Mutational analysis of a nanobody modelled against an MmcQ/YjbR family protein

The target is a predicted DNA-binding protein of the MmcQ/YjbR family from Xanthomonadales, possibly a single domain of it.

Target sequence: MAKKASQRDLDSWLGRLPGVSTDVKWGADLCYLVRDKMFCVYCLEGEGKGSLSFKAGEDRFLELTDRPGFVPAPYLARAHWVKLDDTSVLPREELQALLRQAYDLIVAKLPKKVQKELAAG

The binder is a 118-residue nanobody, numbered sequentially along its chain rather than by an antibody scheme.

Starting sequence: QVQLVESGGGLVQAGGSLRLSCAASGSFEDVYYMGWYRQAPGKERELVAAIRLDGGYTYYADSVKGRFTISRDNAKNTVYLQMNSLKPEDTAVYYCAAFVMSDSDDYWGQGTQVTVSS

Predicted starting complex, target first:
Amino acid sequence: MAKKASQRDLDSWLGRLPGVSTDVKWGADLCYLVRDKMFCVYCLEGEGKGSLSFKAGEDRFLELTDRPGFVPAPYLARAHWVKLDDTSVLPREELQALLRQAYDLIVAKLPKKVQKELAAG
Amino acid sequence: QVQLVESGGGLVQAGGSLRLSCAASGSFEDVYYMGWYRQAPGKERELVAAIRLDGGYTYYADSVKGRFTISRDNAKNTVYLQMNSLKPEDTAVYYCAAFVMSDSDDYWGQGTQVTVSS
Repeated sequence: MAKKASQRDLDSWLGRLPGVSTDVKWGADLCYLVRDKMFCVYCLEGEGKGSLSFKAGEDRFLELTDRPGFVPAPYLARAHWVKLDDTSVLPREELQALLRQAYDLIVAKLPKKVQKELAAG
Repeated sequence: QVQLVESGGGLVQAGGSLRLSCAASGSFEDVYYMGWYRQAPGKERELVAAIRLDGGYTYYADSVKGRFTISRDNAKNTVYLQMNSLKPEDTAVYYCAAFVMSDSDDYWGQGTQVTVSS
């Protein structure tokens, strides 16, 4: 159906958001962060390579985990993260919107001064 | 909070072996990775080996592949680093680390010295 999202696609979509940085942790996980807080993780190596985990938030966690292709993210379900083993199950526009929501959820928890700084940049 | 205690360091001749242990205590439900870093004098700290606690991935730095093995005791919150065929270049302080995903933060042990003499 849709094309599987690549690292290049994620860099393009997320790298333009204010204050986003990346870090490859443990040689295996490409992490997208804002102010050192992760909102999206792309698996580079090992079992689950190419899978994508991101913050769904309390409001959407149950809704999303009820959909085919979504599972609670291992070790992150209590923080309301979800995992897609295969991103091609979603239209690219919908995936981008969910990832923007993940970013927004993290930003909303930052101090208001920091939120203003991010909006200015 | 996660507390980490390393053990097993010491002095060994080149070609020898050591086994490092890292015992973790505290809250573990959010610990995603555990691993070993090392820091030699005058050098930056480097990741040596890591294990994802779901058991689906292990990482090794190129300099230690085939010589070092990271493993985990599932019944205890303990990881091990078996270090074989040790070289003087492996001399460093070895630090256990645990990464808590929800905190986006690493927790560190105190370090244990490994010295490999020629």

The site on the target comprises a strand-and-loop segment from Lys25 to Asp29, a stretch from Asp36 to Gly48, and a region from Pro74 to Lys83 that includes the helical Arg78 and Ala79. The nanobody meets it with all three complementarity-determining regions (CDRs) and framework Leu47. All structures and binding changes described here are computational predictions, unconfirmed by measurement. Each design carries one binder mutation and is compared with the reference, the best design up to that point.

Scoring of tyrosine 33 to histidine places the design below the reference in predicted binding. In CDR1, the tyrosine packs against target Trp26 and Asp29 and hydrogen bonds to the latter. The histidine variant yields no reliable pose, so its contacts are unknown, but a smaller, more polar ring may cover the tryptophan less well.

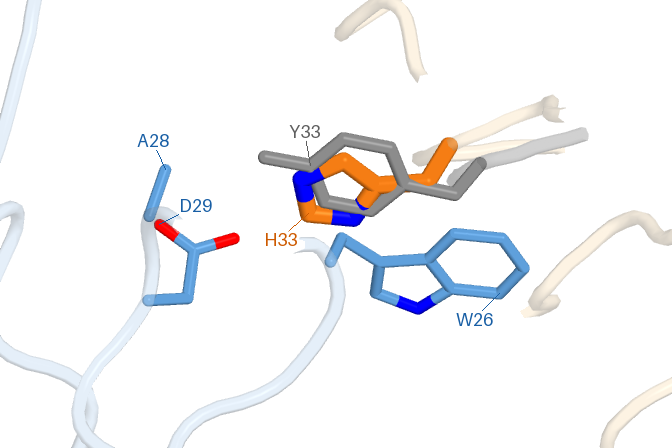
Tyrosine 33 to histidine beside target Trp26, Ala28 and Asp29, with the old side chain gray, the new one orange and target residues blue. Each close-up shows one of several predicted models, with close polar atoms joined by dashes; only those that persist from model to model count as bonds in the text.

Tyrosine 33 to phenylalanine renders the binder neither appreciably more nor less potent in the prediction. The ring still rests on target Trp26, although contact with Asp29 is lost. Together with the histidine result, this suggests that the six-membered ring matters more than the hydroxyl. The reference keeps its tyrosine.

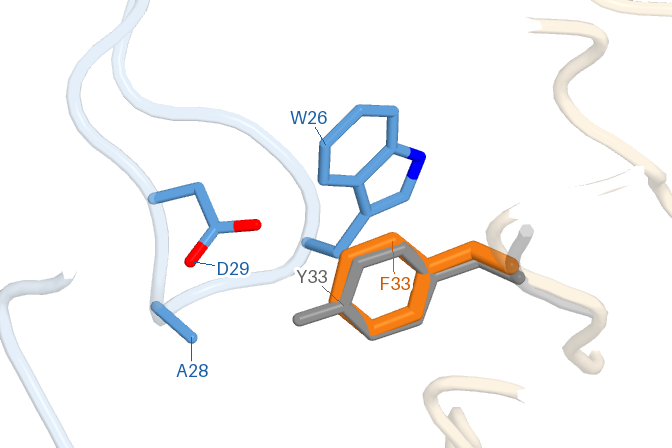
Tyrosine 33 to phenylalanine, with target Trp26, Ala28 and Asp29.

Glycine 55 to aspartate makes predicted binding much stronger. The CDR2 glycine has no persistent target contact, whereas the aspartate hydrogen bonds to the backbone of target Glu47. Binder Asp54 gains packing on target Pro74 and a salt bridge to Lys83, and binder Tyr32 reaches target Leu76. In exchange, binder Ala50 leaves target Trp26, and binder Arg52 and Leu53 lose their hydrogen bonds to target Glu47 and Tyr75, respectively. Carboxylates are good acceptors for exposed backbone amides, so the new side chain plausibly anchors CDR2 in a better position. This design becomes the reference.

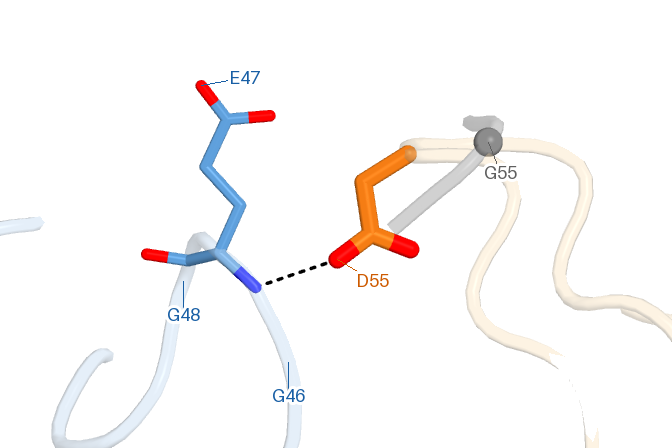
Glycine 55 to aspartate near target Gly46, Glu47 and Gly48, with the old binder superposed on the new pose.

Serine 104 to glutamate probably leaves the binder holding the target less tightly. Both residues, in CDR3, pack on target Lys37 and hydrogen bond to the Met38 backbone. However, binder Asp103 loses its hydrogen bond to target Lys37, and binder Met101 and Tyr32 lose target Trp81 and Leu76, respectively. The longer side chain may displace the loop, at a cost that a new salt bridge from binder Asp30 to target Arg78 does not repay.

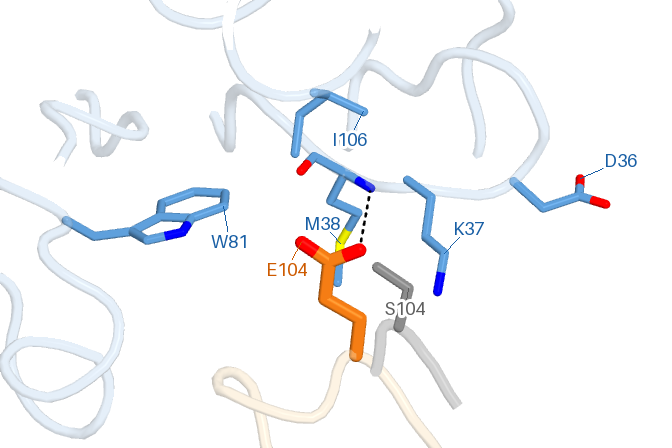
Serine 104 to glutamate, with target Asp36, Lys37, Met38, Trp81 and Ile106.

Aspartate 30 to asparagine likely disfavors complex formation. This CDR1 aspartate only grazes target Tyr75, Leu76 and Ala79, and the asparagine makes similarly faint contact with Tyr75 and Arg78. Binder Tyr32 loses its packing on target Trp26 and Leu76, though some packing is gained elsewhere. Since the two side chains are nearly equal in size, the loss of negative charge near target Arg78 is a possible cause.

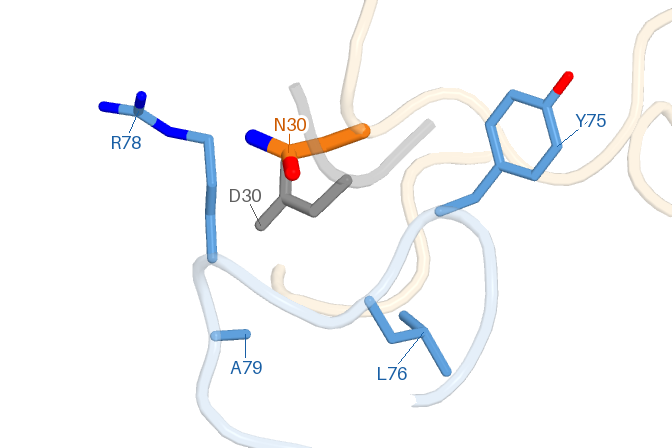
Aspartate 30 to asparagine, with target Tyr75, Leu76, Arg78 and Ala79.

Scoring of aspartate 30 to leucine puts its predicted binding below that of the reference. The leucine merely brushes target Tyr75, so the charge is given up for little hydrophobic contact. Binder Tyr32 again loses target Leu76, and binder Met101 loses target Trp81.

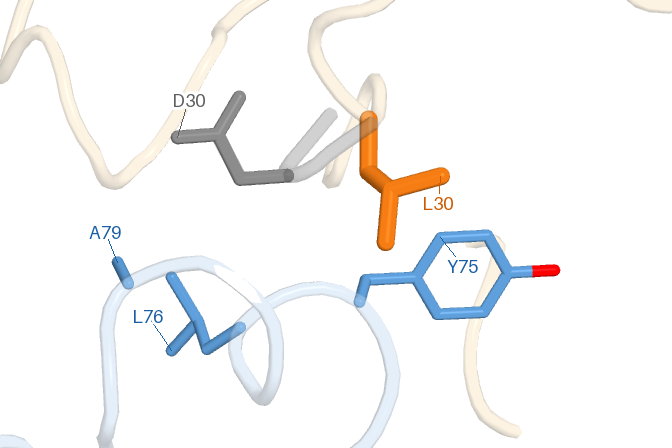
Aspartate 30 to leucine, with target Tyr75, Leu76 and Ala79.

Phenylalanine 99 to serine is predicted to render the binder far less potent. The CDR3 phenylalanine packs against target Trp26 and Met38, while the serine scarcely reaches Lys25 and Trp26. Binder Tyr32 also loses target Trp26 and Leu76, and binder Asp55 loses its bond to target Glu47. Removing the ring probably leaves a gap in a hydrophobic cluster that supports neighboring contacts.

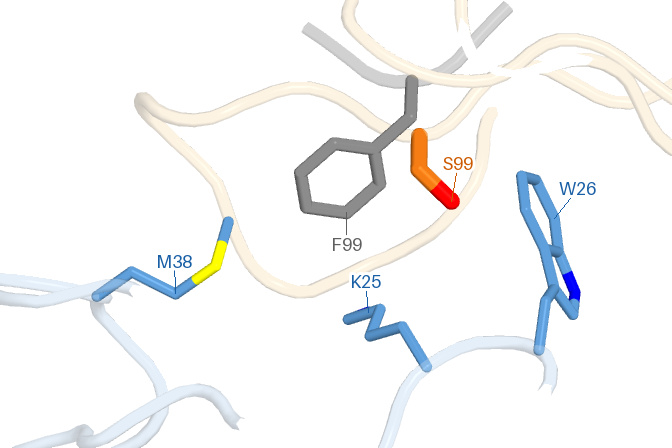
Phenylalanine 99 to serine, with target Lys25, Trp26 and Met38.

Tyrosine 59 to arginine makes modelled binding much weaker. Like the CDR2 tyrosine, the arginine lies against target Trp26 and Gly27. Yet binder Tyr32 and Phe99 both lose Trp26, while binder Tyr37 and Ala50 gain it. A flexible, charged side chain seems a poor substitute for a rigid ring in organizing the packing around this tryptophan.

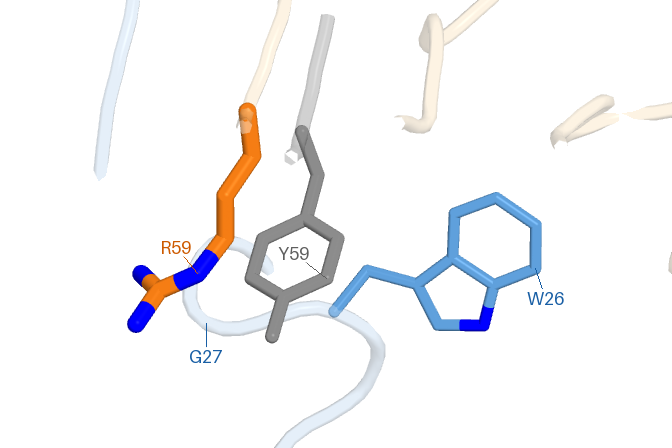
Tyrosine 59 to arginine, with target Trp26 and Gly27.

Tyrosine 32 to histidine probably leaves the binder attached far less tightly. In the reference, this CDR1 tyrosine packs on target Trp26, Asp29 and Leu76 and hydrogen bonds to Asp29. Histidine preserves the hydrogen bond but none of the packing, and the bond from binder Asp55 to target Glu47 also disappears. The polar contact alone appears insufficient without a ring that spans the neighboring hydrophobic residues.

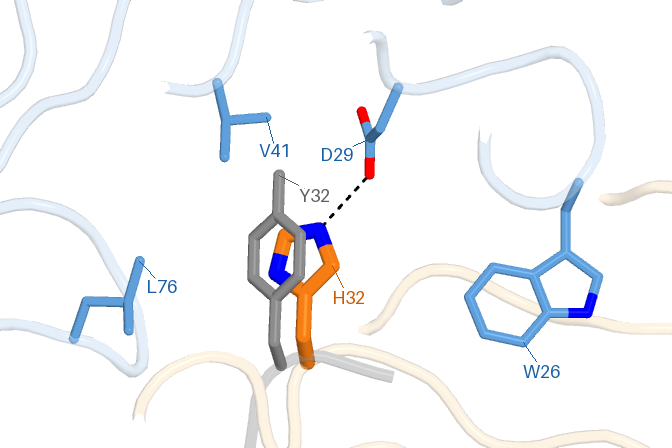
Tyrosine 32 to histidine, with target Trp26, Asp29, Val41 and Leu76.

Aspartate 30 to isoleucine likely disfavors complex formation strongly. The isoleucine packs on target Arg78, a firmer contact than the aspartate makes, but binder Tyr59 loses target Gly27 and binder Met101 loses target Trp81. All three replacements tested here remove the charge and fare worse, consistent with an electrostatic or loop-shaping role for the aspartate. Branching close to the backbone may add a further penalty for isoleucine.

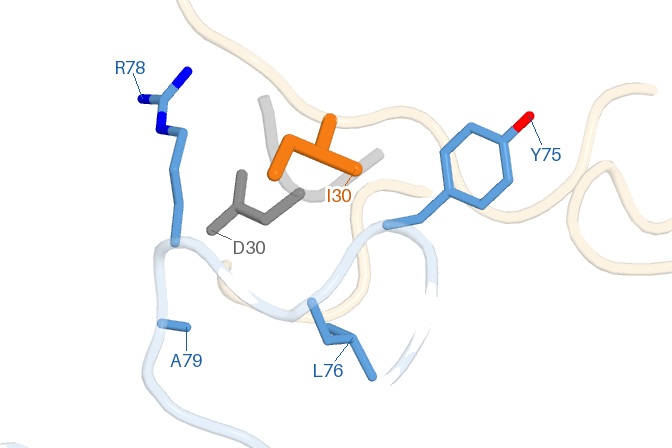
Aspartate 30 to isoleucine, with target Tyr75, Leu76, Arg78 and Ala79.

Scoring of aspartate 103 to glycine places it far below the reference in predicted binding. This CDR3 aspartate hydrogen bonds to target Lys37 through its backbone, and the glycine variant cannot be placed on the target with confidence. Glycine could in principle make the same bond, so the side chain may serve to shape the loop or to complement the lysine's charge.

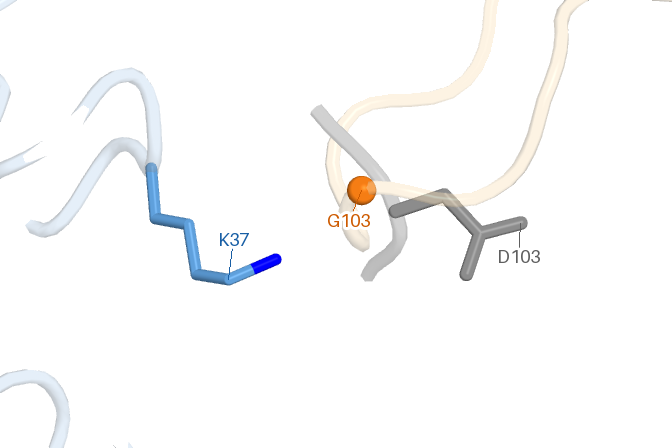
Aspartate 103 to glycine, with target Lys37.

Leucine 53 to glutamate renders the binder about equally potent in the model. Either side chain packs from CDR2 onto target Tyr75, and the only other change is that binder Ala50 regains target Trp26. The glutamate's methylene groups presumably supply enough contact while its charge remains solvated. The mutation is not carried forward.

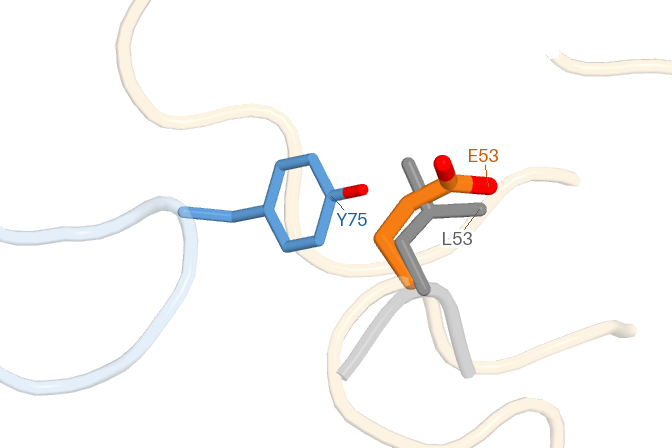
Leucine 53 to glutamate, with target Tyr75.

Aspartate 103 to tyrosine makes predicted binding much weaker. The backbone hydrogen bond to target Lys37 is lost, and the tyrosine has only marginal contact with that residue. With both glycine and tyrosine faring poorly, the position appears to need the aspartate's charge or conformational preference, which bulk does not replace.

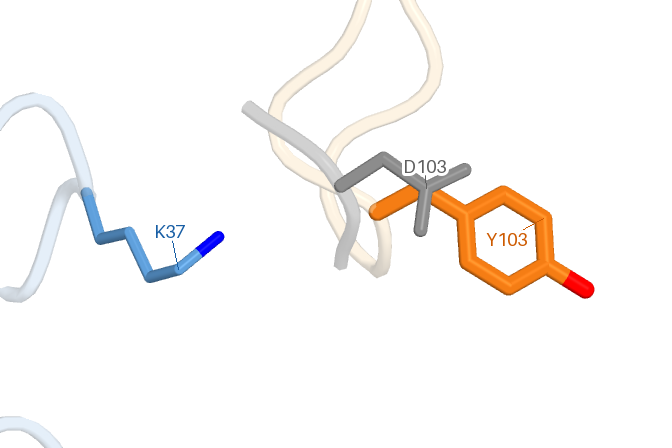
Aspartate 103 to tyrosine, with target Lys37.

Arginine 52 to tyrosine probably leaves the binder gripping the target far less tightly. In the reference, this CDR2 arginine forms a salt bridge with target Asp29 and a hydrogen bond to the Glu45 backbone. No dependable pose emerges for the variant. A neutral, rigid tyrosine cannot make the salt bridge and is unlikely to link these two parts of the site.

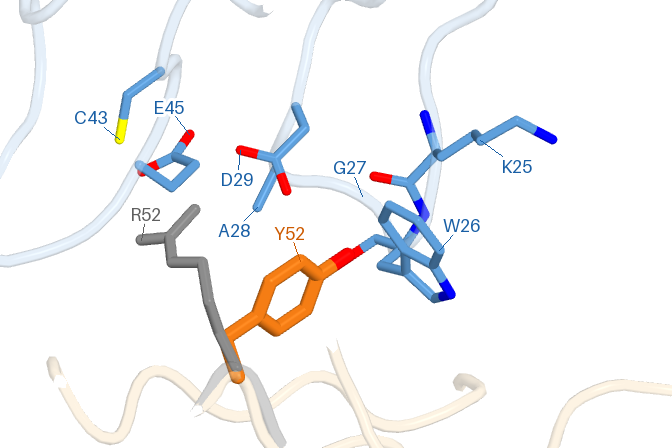
Arginine 52 to tyrosine, superposed on the earlier design's pose, with target Lys25 to Asp29, Cys43 and Glu45.

Tyrosine 59 to leucine likely disfavors complex formation by a wide margin. Leucine keeps the contact with target Trp26 but not with Gly27. Binder Tyr32 also loses target Trp26, and binder Asp55 and Ser104 lose contacts with target Glu47 and Lys37, respectively. Taken with the arginine result, this points to a need for a flat aromatic face over the tryptophan and glycine.

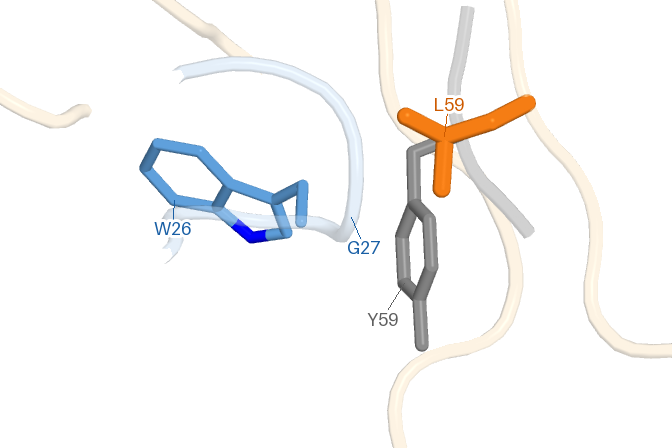
Tyrosine 59 to leucine, with target Trp26 and Gly27.

Scoring of valine 31 to isoleucine places the design above the reference in predicted binding. The CDR1 valine is at the fringe of target Tyr75, and the isoleucine is only in faint contact with Tyr75 and Leu76. These contacts do not explain the gain, although the extra carbon may help settle the loop. This design becomes the reference.

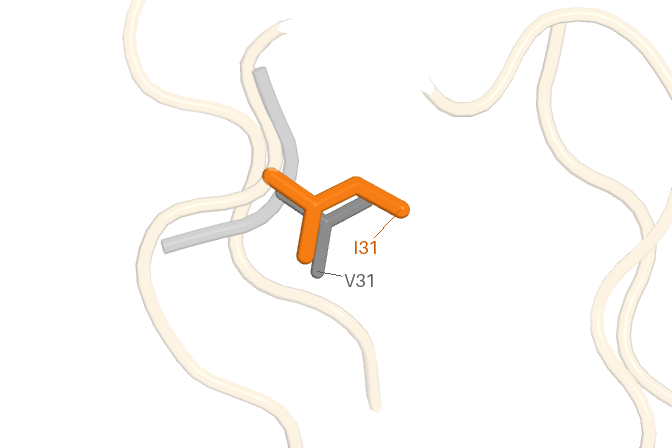
Valine 31 to isoleucine, with no target residue close enough to be drawn.

Phenylalanine 99 to aspartate is expected to render the binder far less potent. In the current reference, the ring packs on target Lys25, Trp26 and Met38. The aspartate forms a salt bridge with Lys25 and both touches and hydrogen bonds to Trp26, but it loses Met38, and binder Tyr32 detaches from target Trp26 and Asp29. As with serine, a small polar residue seems unable to replace the hydrophobic ring, even when it finds polar partners.

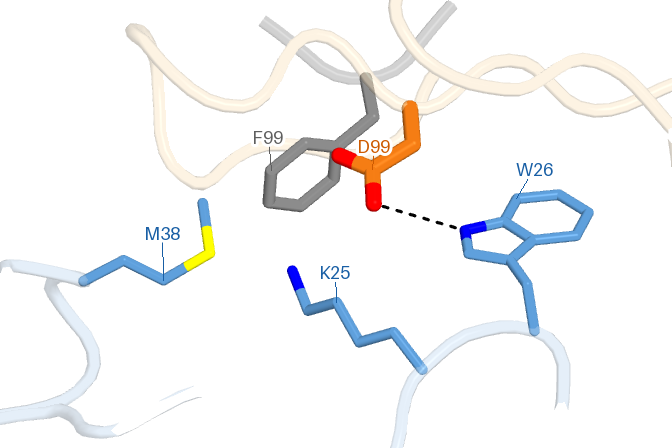
Phenylalanine 99 to aspartate, with target Lys25, Trp26 and Met38.

The best design overall combines glycine 55 to aspartate with valine 31 to isoleucine. It is predicted to bind far better than the starting nanobody, and its interface is modelled with confidence.

Final sequence: QVQLVESGGGLVQAGGSLRLSCAASGSFEDIYYMGWYRQAPGKERELVAAIRLDDGYTYYADSVKGRFTISRDNAKNTVYLQMNSLKPEDTAVYYCAAFVMSDSDDYWGQGTQVTVSS

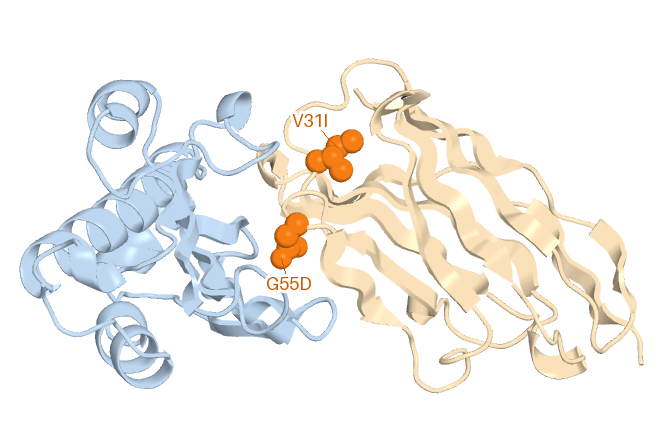
The final complex, with the target pale blue, the binder pale orange and the side chains that differ from the start as orange spheres.

The predictions favor a binder that surrounds target Trp26 with aromatic rings: tyrosine at 32 and 59, tyrosine or phenylalanine at 33, and phenylalanine at 99, which also covers target Met38. Around this core, they favor binder Arg52 paired with target Asp29, and Asp55 hydrogen bonded to the backbone of target Glu47 and Gly48. Aspartate is also preferred at binder position 30, near target Arg78, and at 103, beside target Lys37. Isoleucine is favored over valine at 31, and position 53 accepts leucine or glutamate. The final model also has salt bridges from binder Glu29 and Asp54 to target Arg78 and Lys83, respectively, and packing by binder Leu47, Tyr57 and Met101, although these positions are untested.

The predictions argue against exchanging the core rings for smaller, more polar or non-aromatic side chains, removing the charges at binder positions 30, 52 and 103, or replacing the compact Ser104 with glutamate. A new salt bridge or hydrogen bond is not expected to compensate for lost packing around target Trp26.